User: The target is a transcriptional coactivator p15 (PC4) C-terminal domain-containing protein from Pteriomorphia.

Target sequence: MENARCNIELNNNRFVQAKEWKDQIRIDVREWELKDGKLIPTRKGISLSLNRWKLLTNSFDKLDQALAEQKDHSSHLGENVYSSVQARANCVNIRQYWLPPNETEVVPTRKGITLRPGEYAKLKDVV

Starting nanobody, numbered sequentially: QVQLVESGGGLVQPRGSLRLSCAASGFPVSRRDMSWYRQAPGKEREMVSTIRAYDDFTNYSDSVKGRFTISRDNAKNTVYLHMNSLKPEDTAVYYCNAFFSRGAPWGQGTQVTVSS

Co-folded model of the target and the binder:
């Protein structure tokens, strides 16, 4: 949690942090775990450039509509990163994808986070 | 070949418990969103619960939240639905399914009947 310019809790030990890294602002959305009385970051998360964060915020209206209508949706944020709704999970997903060799569709990677609607609502309040 | 086989259903009294199993073959259950659905007579199939690929994020329909728990055992390539505090309205054929963009075949399902 050190060096965060901004630190906002989304519930369930999930946080949005604005951090400076190599003279650039990065927005980190990540699950943390309590270990020996200290919060430690987990691999469940994603770090976004400020530009990619802006693209995420621009997708909020589409994500809201998809949640309300219980329909799948996906918005590309560049570099194979997507914001999406999986209606089957009632969630907002921010995640890097990749295209495996000899495949015709991208598949998810571990680099990302799945947010409940309440956590997503708090993420939107950060804007 | 993707195959999903449901088991563990049966007749149970109200407030009882059951554990359903979904044995998967042809893909690792850890790498796909896995869901339980149910279909009662005369009704459309509805989502009950989902567990996300790569993490243990879970989702439940409002009607089962707090009573049902989805889990998976990657070593057995199996997904479970632990059902507690069962009600007559939980009576249905239960199906598991995996998300593929082109779809996955449905299994035969397993019948759960909660007596009134």
């Amino acid at each position: 949690m050190e060096n965060a310019r901004c630190n906002i809790e989304l519930n369930n030990n999930r946080f949005v942090q604005a951090k400076e890294w190599k003279d650039q602002i990065r927005i980190d959305v990540r699950e943390w775990e309590l270990k020996d009385g200290k919060l430690i970051p987990t691999r469940k998360g994603i770090s976004l450039s400020l530009n990619r964060w802006k693209l995420l915020t621009n997708s909020f209206d589409k994500l809201d509509q998809a949640l309300a209508e219980q329909k799948d949706h996906s918005s590309h944020l560049g570099e194979n990163v997507y914001s999406s709704v999986q209606a089957r999970a009632n969630c907002v997903n921010i995640r890097q994808y990749w295209l495996p060799p000899n495949e015709t569709e991208v598949v998810p990677t571990r680099k990302g986070i799945t947010l409940r609607p309440g956590e997503y609502a708090k993420l939107k309040d950060v804007v | 070949q993707v195959q999903l086989v449901e088991s563990g259903g049966g007749l149970v009294q109200p407030r009882g418990s059951l554990r359903l199993s979904c044995a998967a073959s042809g893909f690792p259950v850890s790498r796909r969103d896995m869901s339980w659905y149910r279909q009662a007579p005369g009704k459309e199939r509805e989502m009950v619960s989902t567990i996300r690929a790569y993490d243990d994020f879970t989702n439940y329909s409002d009607s089962v939240k707090g009573r049902f728990t989805i889990s998976r055992d990657n070593a057995k390539n199996t997904v479970y639905l632990h059902m507690n505090s069962l009600k007559p309205e939980d009576t249905a054929v239960y199906y598991c399914n995996a998300f593929f963009s082109r779809g996955a075949p449905w299994g035969q399902g397993t019948q759960v009947t909660v007596s009134s």

Advisor: All structures and outcomes here are computed, and none has been measured experimentally.

User: What does F57I do in the nanobody's CDR2?

Advisor: Phe57 rests against target Ala89, Cys91, Thr114 and Arg116. With isoleucine, predicted binding is much weaker, and no reliable pose emerges. The starting design may depend on the ring's broad surface.

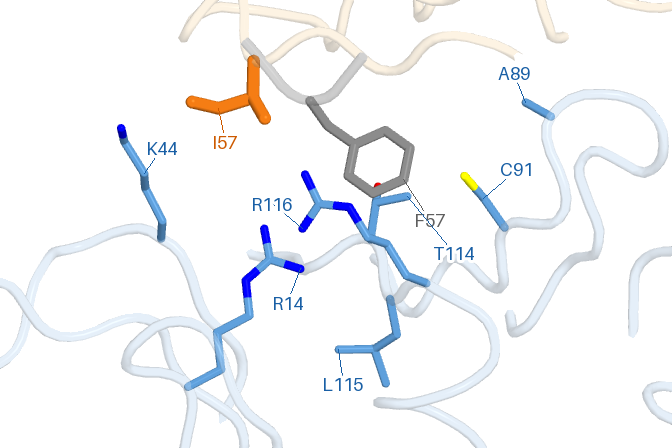
F57I near target Ala89, Cys91, Thr114 and Arg116, with the old side chain gray, the new one orange and target residues blue. In every panel, a dashed line is a polar contact in that particular model; the text goes by what most predictions agree on, which may be fewer bonds.

User: What about R31L, F100M and S101M together?

Advisor: Binder Arg31 in CDR1 and Phe100 in CDR3 have no steady partners, while Ser101 hydrogen-bonds to target Glu105. The modelled interaction gets far weaker. Its geometry is uncertain, so no single substitution can be blamed.

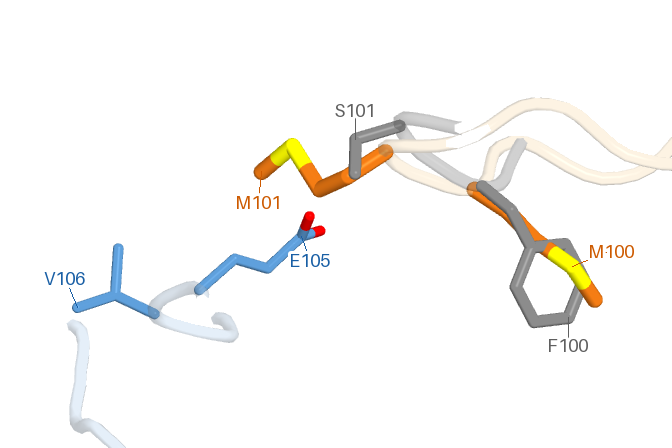
S101M and F100M, overlaid on the earlier pose, near target Glu105 and Val106.

User: And F57L with S101T?

Advisor: These replace the ring on the target's Ala89 and Cys91 patch and the serine bonded to target Glu105. The pair is expected to reduce affinity sharply. No dependable pose results; losing the ring may again matter.

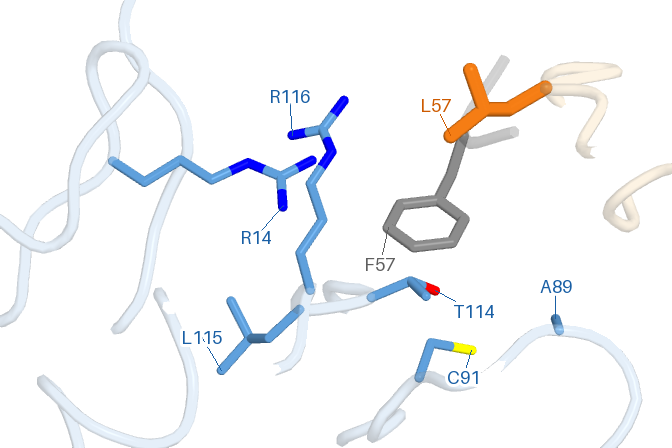
F57L near target Ala89, Cys91, Thr114 and Arg116.

User: How do R52F, D55E and F57D fare?

Advisor: Binder Arg52 hydrogen-bonds to target Gln86, Asn93 and Thr114, close to target Arg88 and Arg95. Asp55 forms a salt bridge with that Arg95, and Phe57 covers its patch. This variant is far inferior by the score, without a settled pose. A charge on the partly nonpolar patch could contribute.

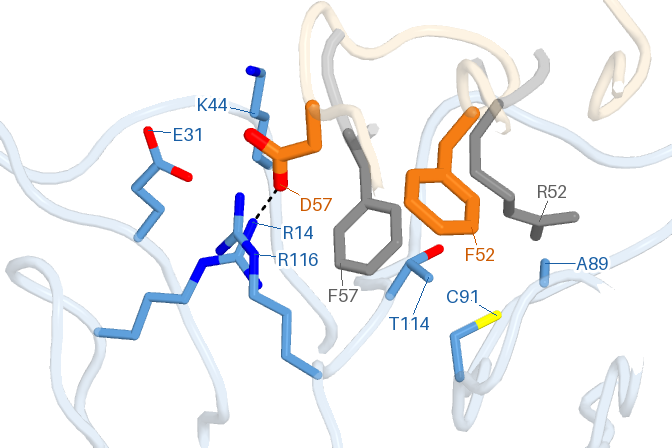
R52F and F57D near target Ala89, Cys91, Thr114 and Arg116.

User: What happens with F99W?

Advisor: Phe99 in CDR3 lies against target Arg88. Tryptophan is predicted to be harmful here. Aromatic rings generally suit arginine, and with no trustworthy pose the cause stays unclear.

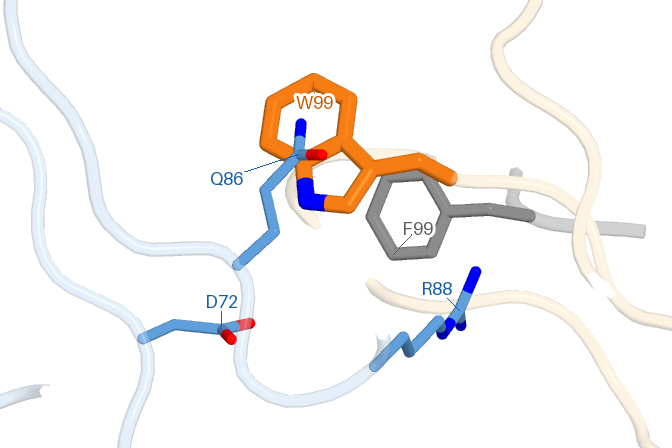
F99W near target Asp72, Gln86 and Arg88.

User: Suppose F57I, F99K and S101T are combined?

Advisor: The old residues touch the target's Ala89 patch, Arg88 and Glu105, respectively. Predicted binding is much weaker, and the placement is unresolved. F57I is already costly alone, and lysine might also repel target Arg88.

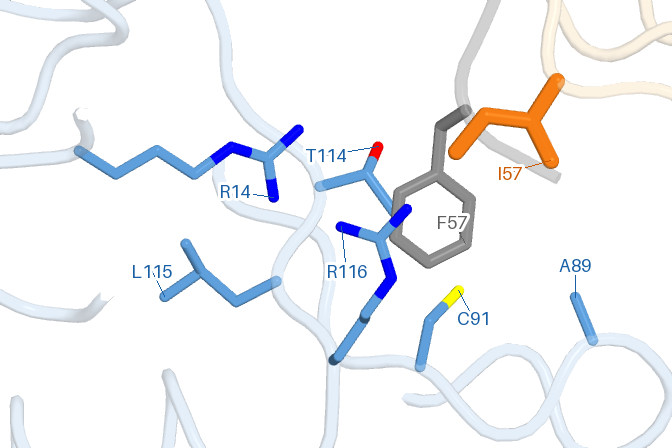
F57I near target Ala89, Cys91, Thr114 and Arg116.

User: What about R52I?

Advisor: Binder Arg52 makes its hydrogen bonds while sitting near the like charges of target Arg88 and Arg95. Replacing it is expected to enhance affinity greatly, and this variant becomes the running best. Ile52 packs against target Gln86, Ala89 and Cys91, while binder Arg32 gains a salt bridge, and Ser101 a backbone hydrogen bond, with target Glu105. Relief of repulsion and nonpolar packing probably outweigh the lost bonds.

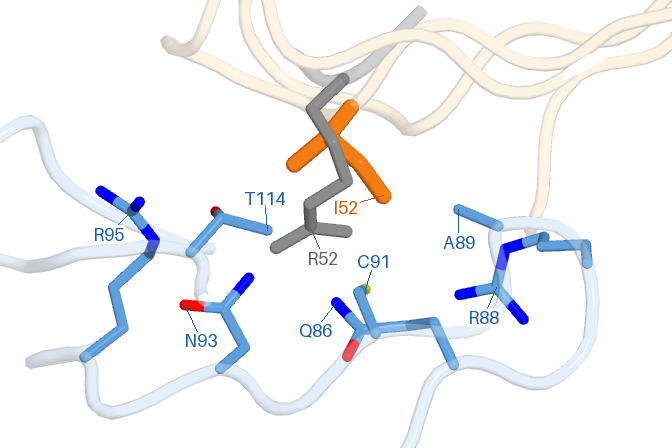
R52I near target Gln86, Arg88, Ala89, Cys91 and Arg95.

User: Building on that, what do F57Y, F99W and S101L do?

Advisor: Phe57 covers the target's Ala89 patch, Phe99 meets target Arg88, and Ser101 bonds to target Glu105. The modelled interaction gets weaker. Tyr57 adds hydrogen bonds to the backbone of target Ala89 and Asn90, and Trp99 stays on Arg88. Leu101 keeps the backbone bond to Glu105 but loses the other; its bulk beside an acid may be the cost.

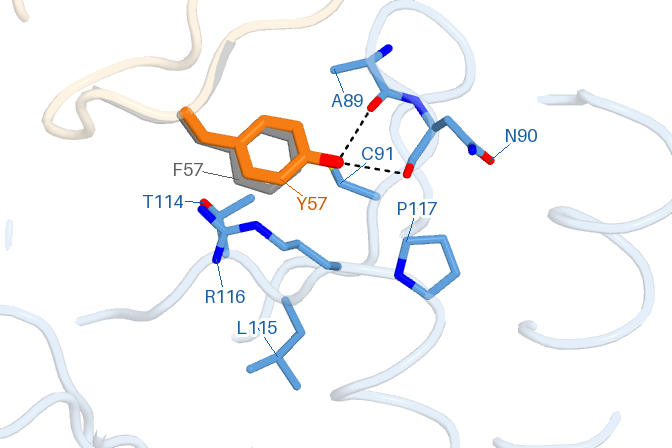
F57Y near target Ala89, Asn90, Cys91 and Arg116.

User: And R31V, F99A and F100W?

Advisor: Binder Arg31 only grazes target Pro100, Val107 and Pro108, Phe99 leans on target Arg88, and Phe100 brushes target Glu105. The combination is inferior by the score. All the new side chains make marginal contact, and binder Asp33 and Thr50 lose contacts with Arg88. Removing the ring at 99 plausibly loosens that cluster.

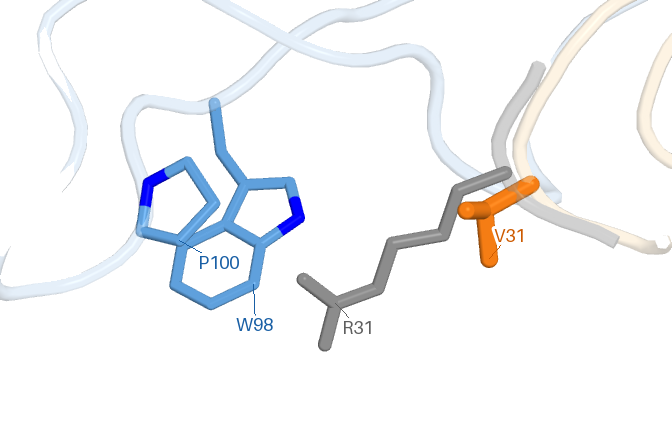
R31V near target Trp98 and Pro100.

User: How about F100I with S101Q?

Advisor: Phe100 skims target Glu105, to which Ser101 hydrogen-bonds. Predicted binding is weaker. Both replacements hardly reach the target, and the bonds from 101 disappear along with binder Arg32's salt bridge. Together they seem to unsettle the hold on Glu105.

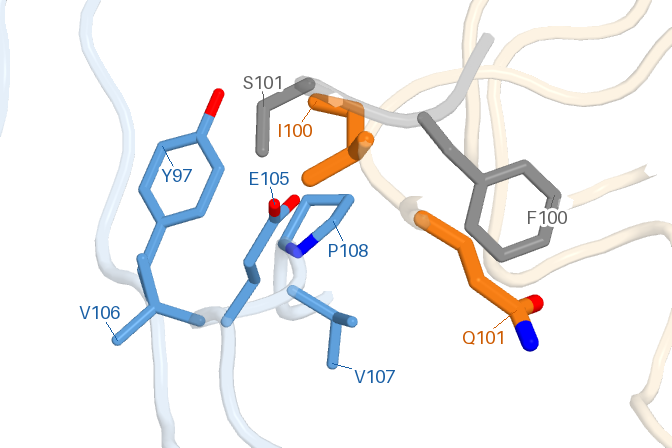
F100I and S101Q near target Glu105, Val106 and Val107.

User: What does S101A do by itself?

Advisor: It removes the hydroxyl beside target Glu105. This is predicted to be harmless, though no improvement, so the running best keeps serine. Ala101 retains the backbone hydrogen bond, suggesting that the hydroxyl is dispensable.

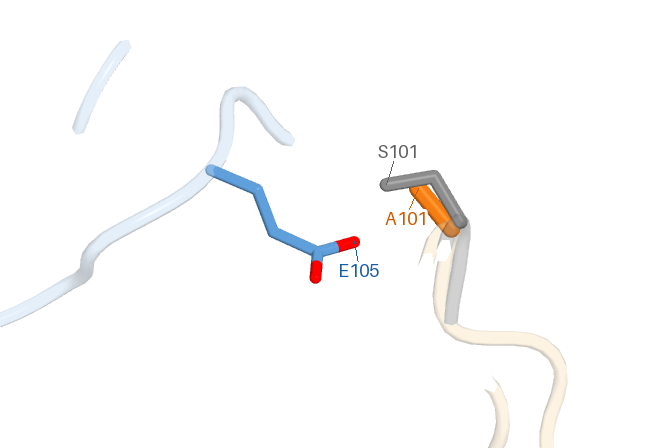
S101A beside target Glu105.

User: What if F57I and F99W are paired, with Ile52 present?

Advisor: Phe57 touches target Ala89, Cys91, Thr114 and Arg116, and Phe99 touches target Arg88. Predicted binding is stronger, making this the running best. Ile57 keeps Thr114 and Arg116, while Trp99 and binder framework Met47 pack against Arg88. Binder Tyr54 gains contact with target Arg95 and a bond to target Pro108's backbone. Each substitution hurt the starting design, so context matters: perhaps Ile52, already covering Ala89 and Cys91, makes the ring at 57 unnecessary.

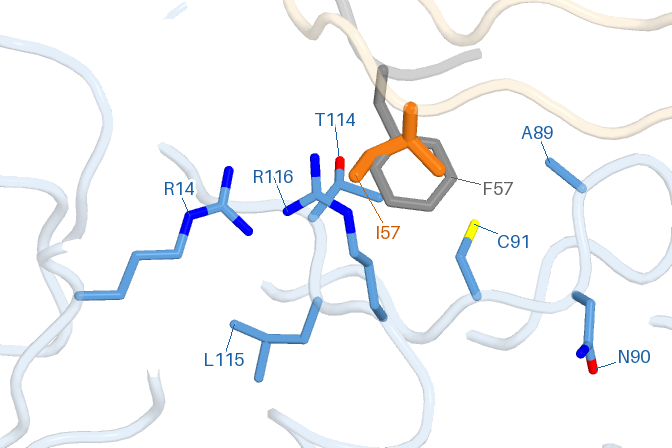
F57I near target Cys91, Thr114 and Arg116.

User: What comes of T50A with I57A?

Advisor: Binder Thr50 touches target Arg88, and Ile57 touches target Thr114 and Arg116. The pair is predicted to be very harmful. Ala50 still reaches Arg88, but Ala57 loses Arg116, and the new packing by binder Met47 and Tyr54 goes too. The alanines probably leave too little surface.

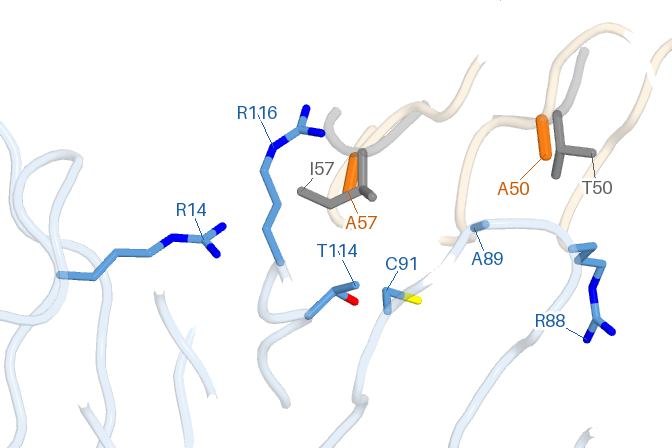
I57A and T50A near target Arg88, Thr114 and Arg116.

User: And D55K?

Advisor: Binder Asp55 now forms a salt bridge with target Arg14 and bonds to target Thr114's backbone. The modelled interaction gets much weaker, with no convincing pose. Lysine is probably repelled by target Arg14, Lys44 and Arg95.

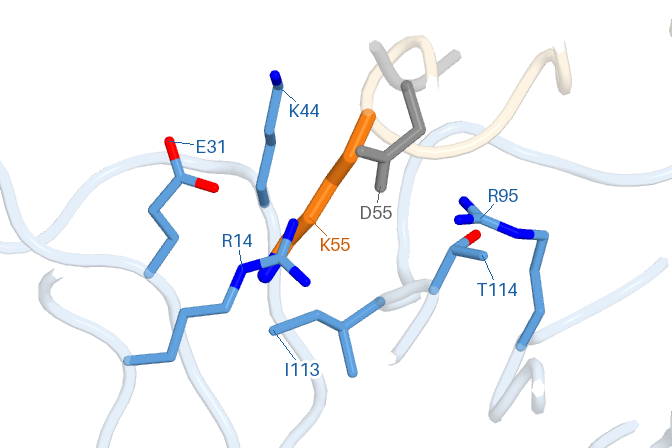
D55K, overlaid on the earlier pose, near target Arg14, Lys44 and Arg95.

User: What about D33N, I57L and S101D?

Advisor: Binder Asp33 pairs with target Arg88, Ile57 meets target Thr114 and Arg116, and Ser101 bonds to target Glu105. This variant is expected to reduce affinity greatly. Leu57 keeps its partners, but Asn33 trades the salt bridge for a hydrogen bond to target Gln86, and Asp101 puts a negative charge beside Glu105. Either charge change could be responsible.

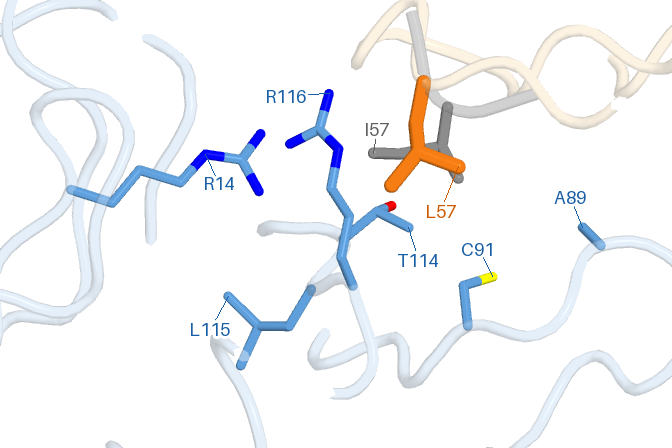
I57L near target Thr114 and Arg116.

User: How do R31V, A53V and D55S compare?

Advisor: Binder Arg31 and Ala53 only brush target Pro108 and Arg95, respectively, while Asp55 engages target Arg14 and Thr114. The variant is superior by the score and becomes the running best. Val31 packs against target Val107, whereas Val53 and Ser55 make faint contact. Binder Arg32 gains a bond to target Val106's backbone, and binder Asp56 a salt bridge with target Arg116. These gains may offset the lost Arg14 bridge, though no substitution is isolated.

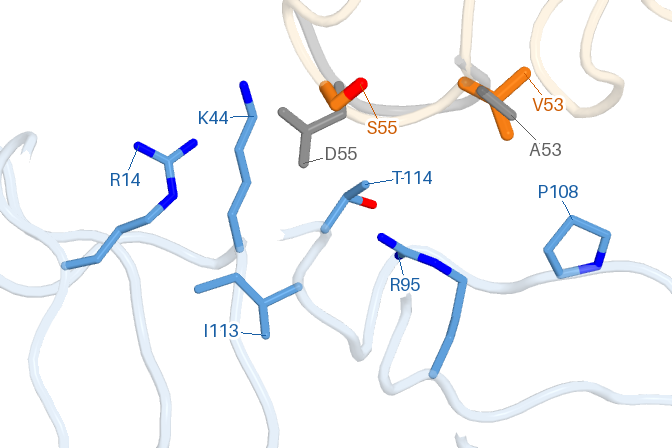
D55S and A53V near target Arg14, Arg95, Pro108 and Thr114.

User: What does I52T do?

Advisor: Ile52 now nestles against target Arg88, Ala89 and Cys91. With threonine, predicted binding is weaker. It only grazes Ala89, so avoiding positive charge seems insufficient without nonpolar bulk.

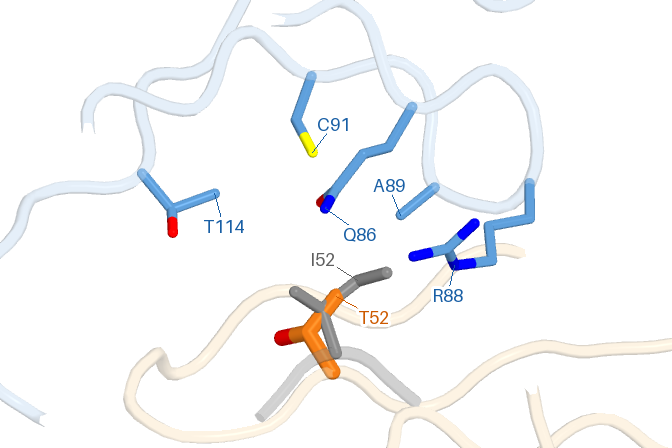
I52T near target Arg88, Ala89 and Cys91.

User: And D56G with I57F?

Advisor: Binder Asp56 pairs with target Arg116, and Ile57 touches that arginine and target Thr114. The pair is predicted to be harmful. Phe57 adds contact with target Cys91, but Gly56 has no steady partner, and binder Arg32 loses its bond to target Val106. The missing salt bridge or glycine's flexibility may outweigh the extra packing.

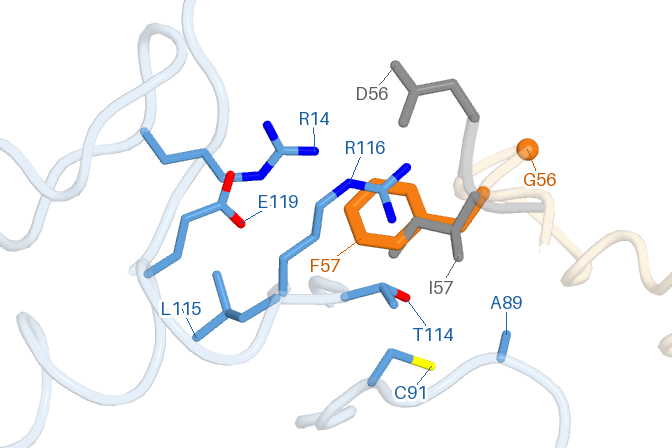
I57F and D56G near target Cys91, Thr114 and Arg116.

User: Which design is best overall?

Advisor: The one carrying R31V, R52I, A53V, D55S, F57I and F99W. Its predicted binding is far stronger than the starting design's, with a confidently modelled interface.

Final sequence: QVQLVESGGGLVQPRGSLRLSCAASGFPVSVRDMSWYRQAPGKEREMVSTIIVYSDITNYSDSVKGRFTISRDNAKNTVYLHMNSLKPEDTAVYYCNAWFSRGAPWGQGTQVTVSS

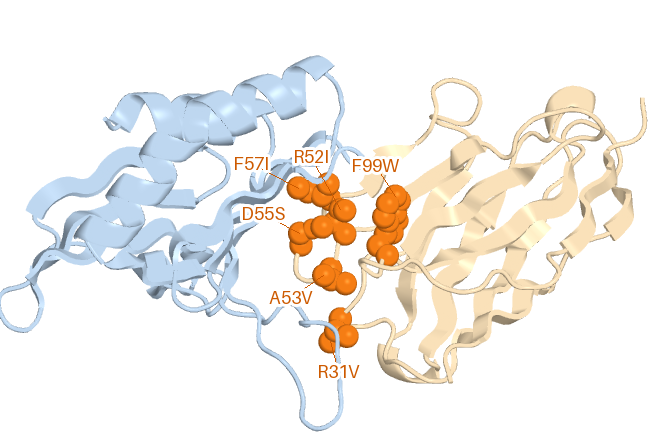
The final complex, with the target pale blue, the binder pale orange and side chains that differ from the start as orange spheres.

User: What does this target want from a binder?

Advisor: The predictions most clearly favor a nonpolar side chain such as isoleucine at binder position 52, against target Arg88, Ala89 and Cys91. Around Arg88 they favor binder Asp33 for charge pairing and an aromatic ring at 99, supported by Met47 and Thr50.

Binder Tyr54 covers target Arg95 and Pro108 to Arg110, while Asp56 and a sizeable hydrophobic residue at 57 engage target Arg116. Binder Val31 meets target Val107, and Arg32 and a small residue at 101 hold target Glu105.

The predictions argue against arginine or threonine at binder position 52 and lysine at 55. Less certainly, since these came in combinations, they disfavor losing the acids at 33 and 56, shrinking 57 or 99 to alanine, and bulk or negative charge at 101.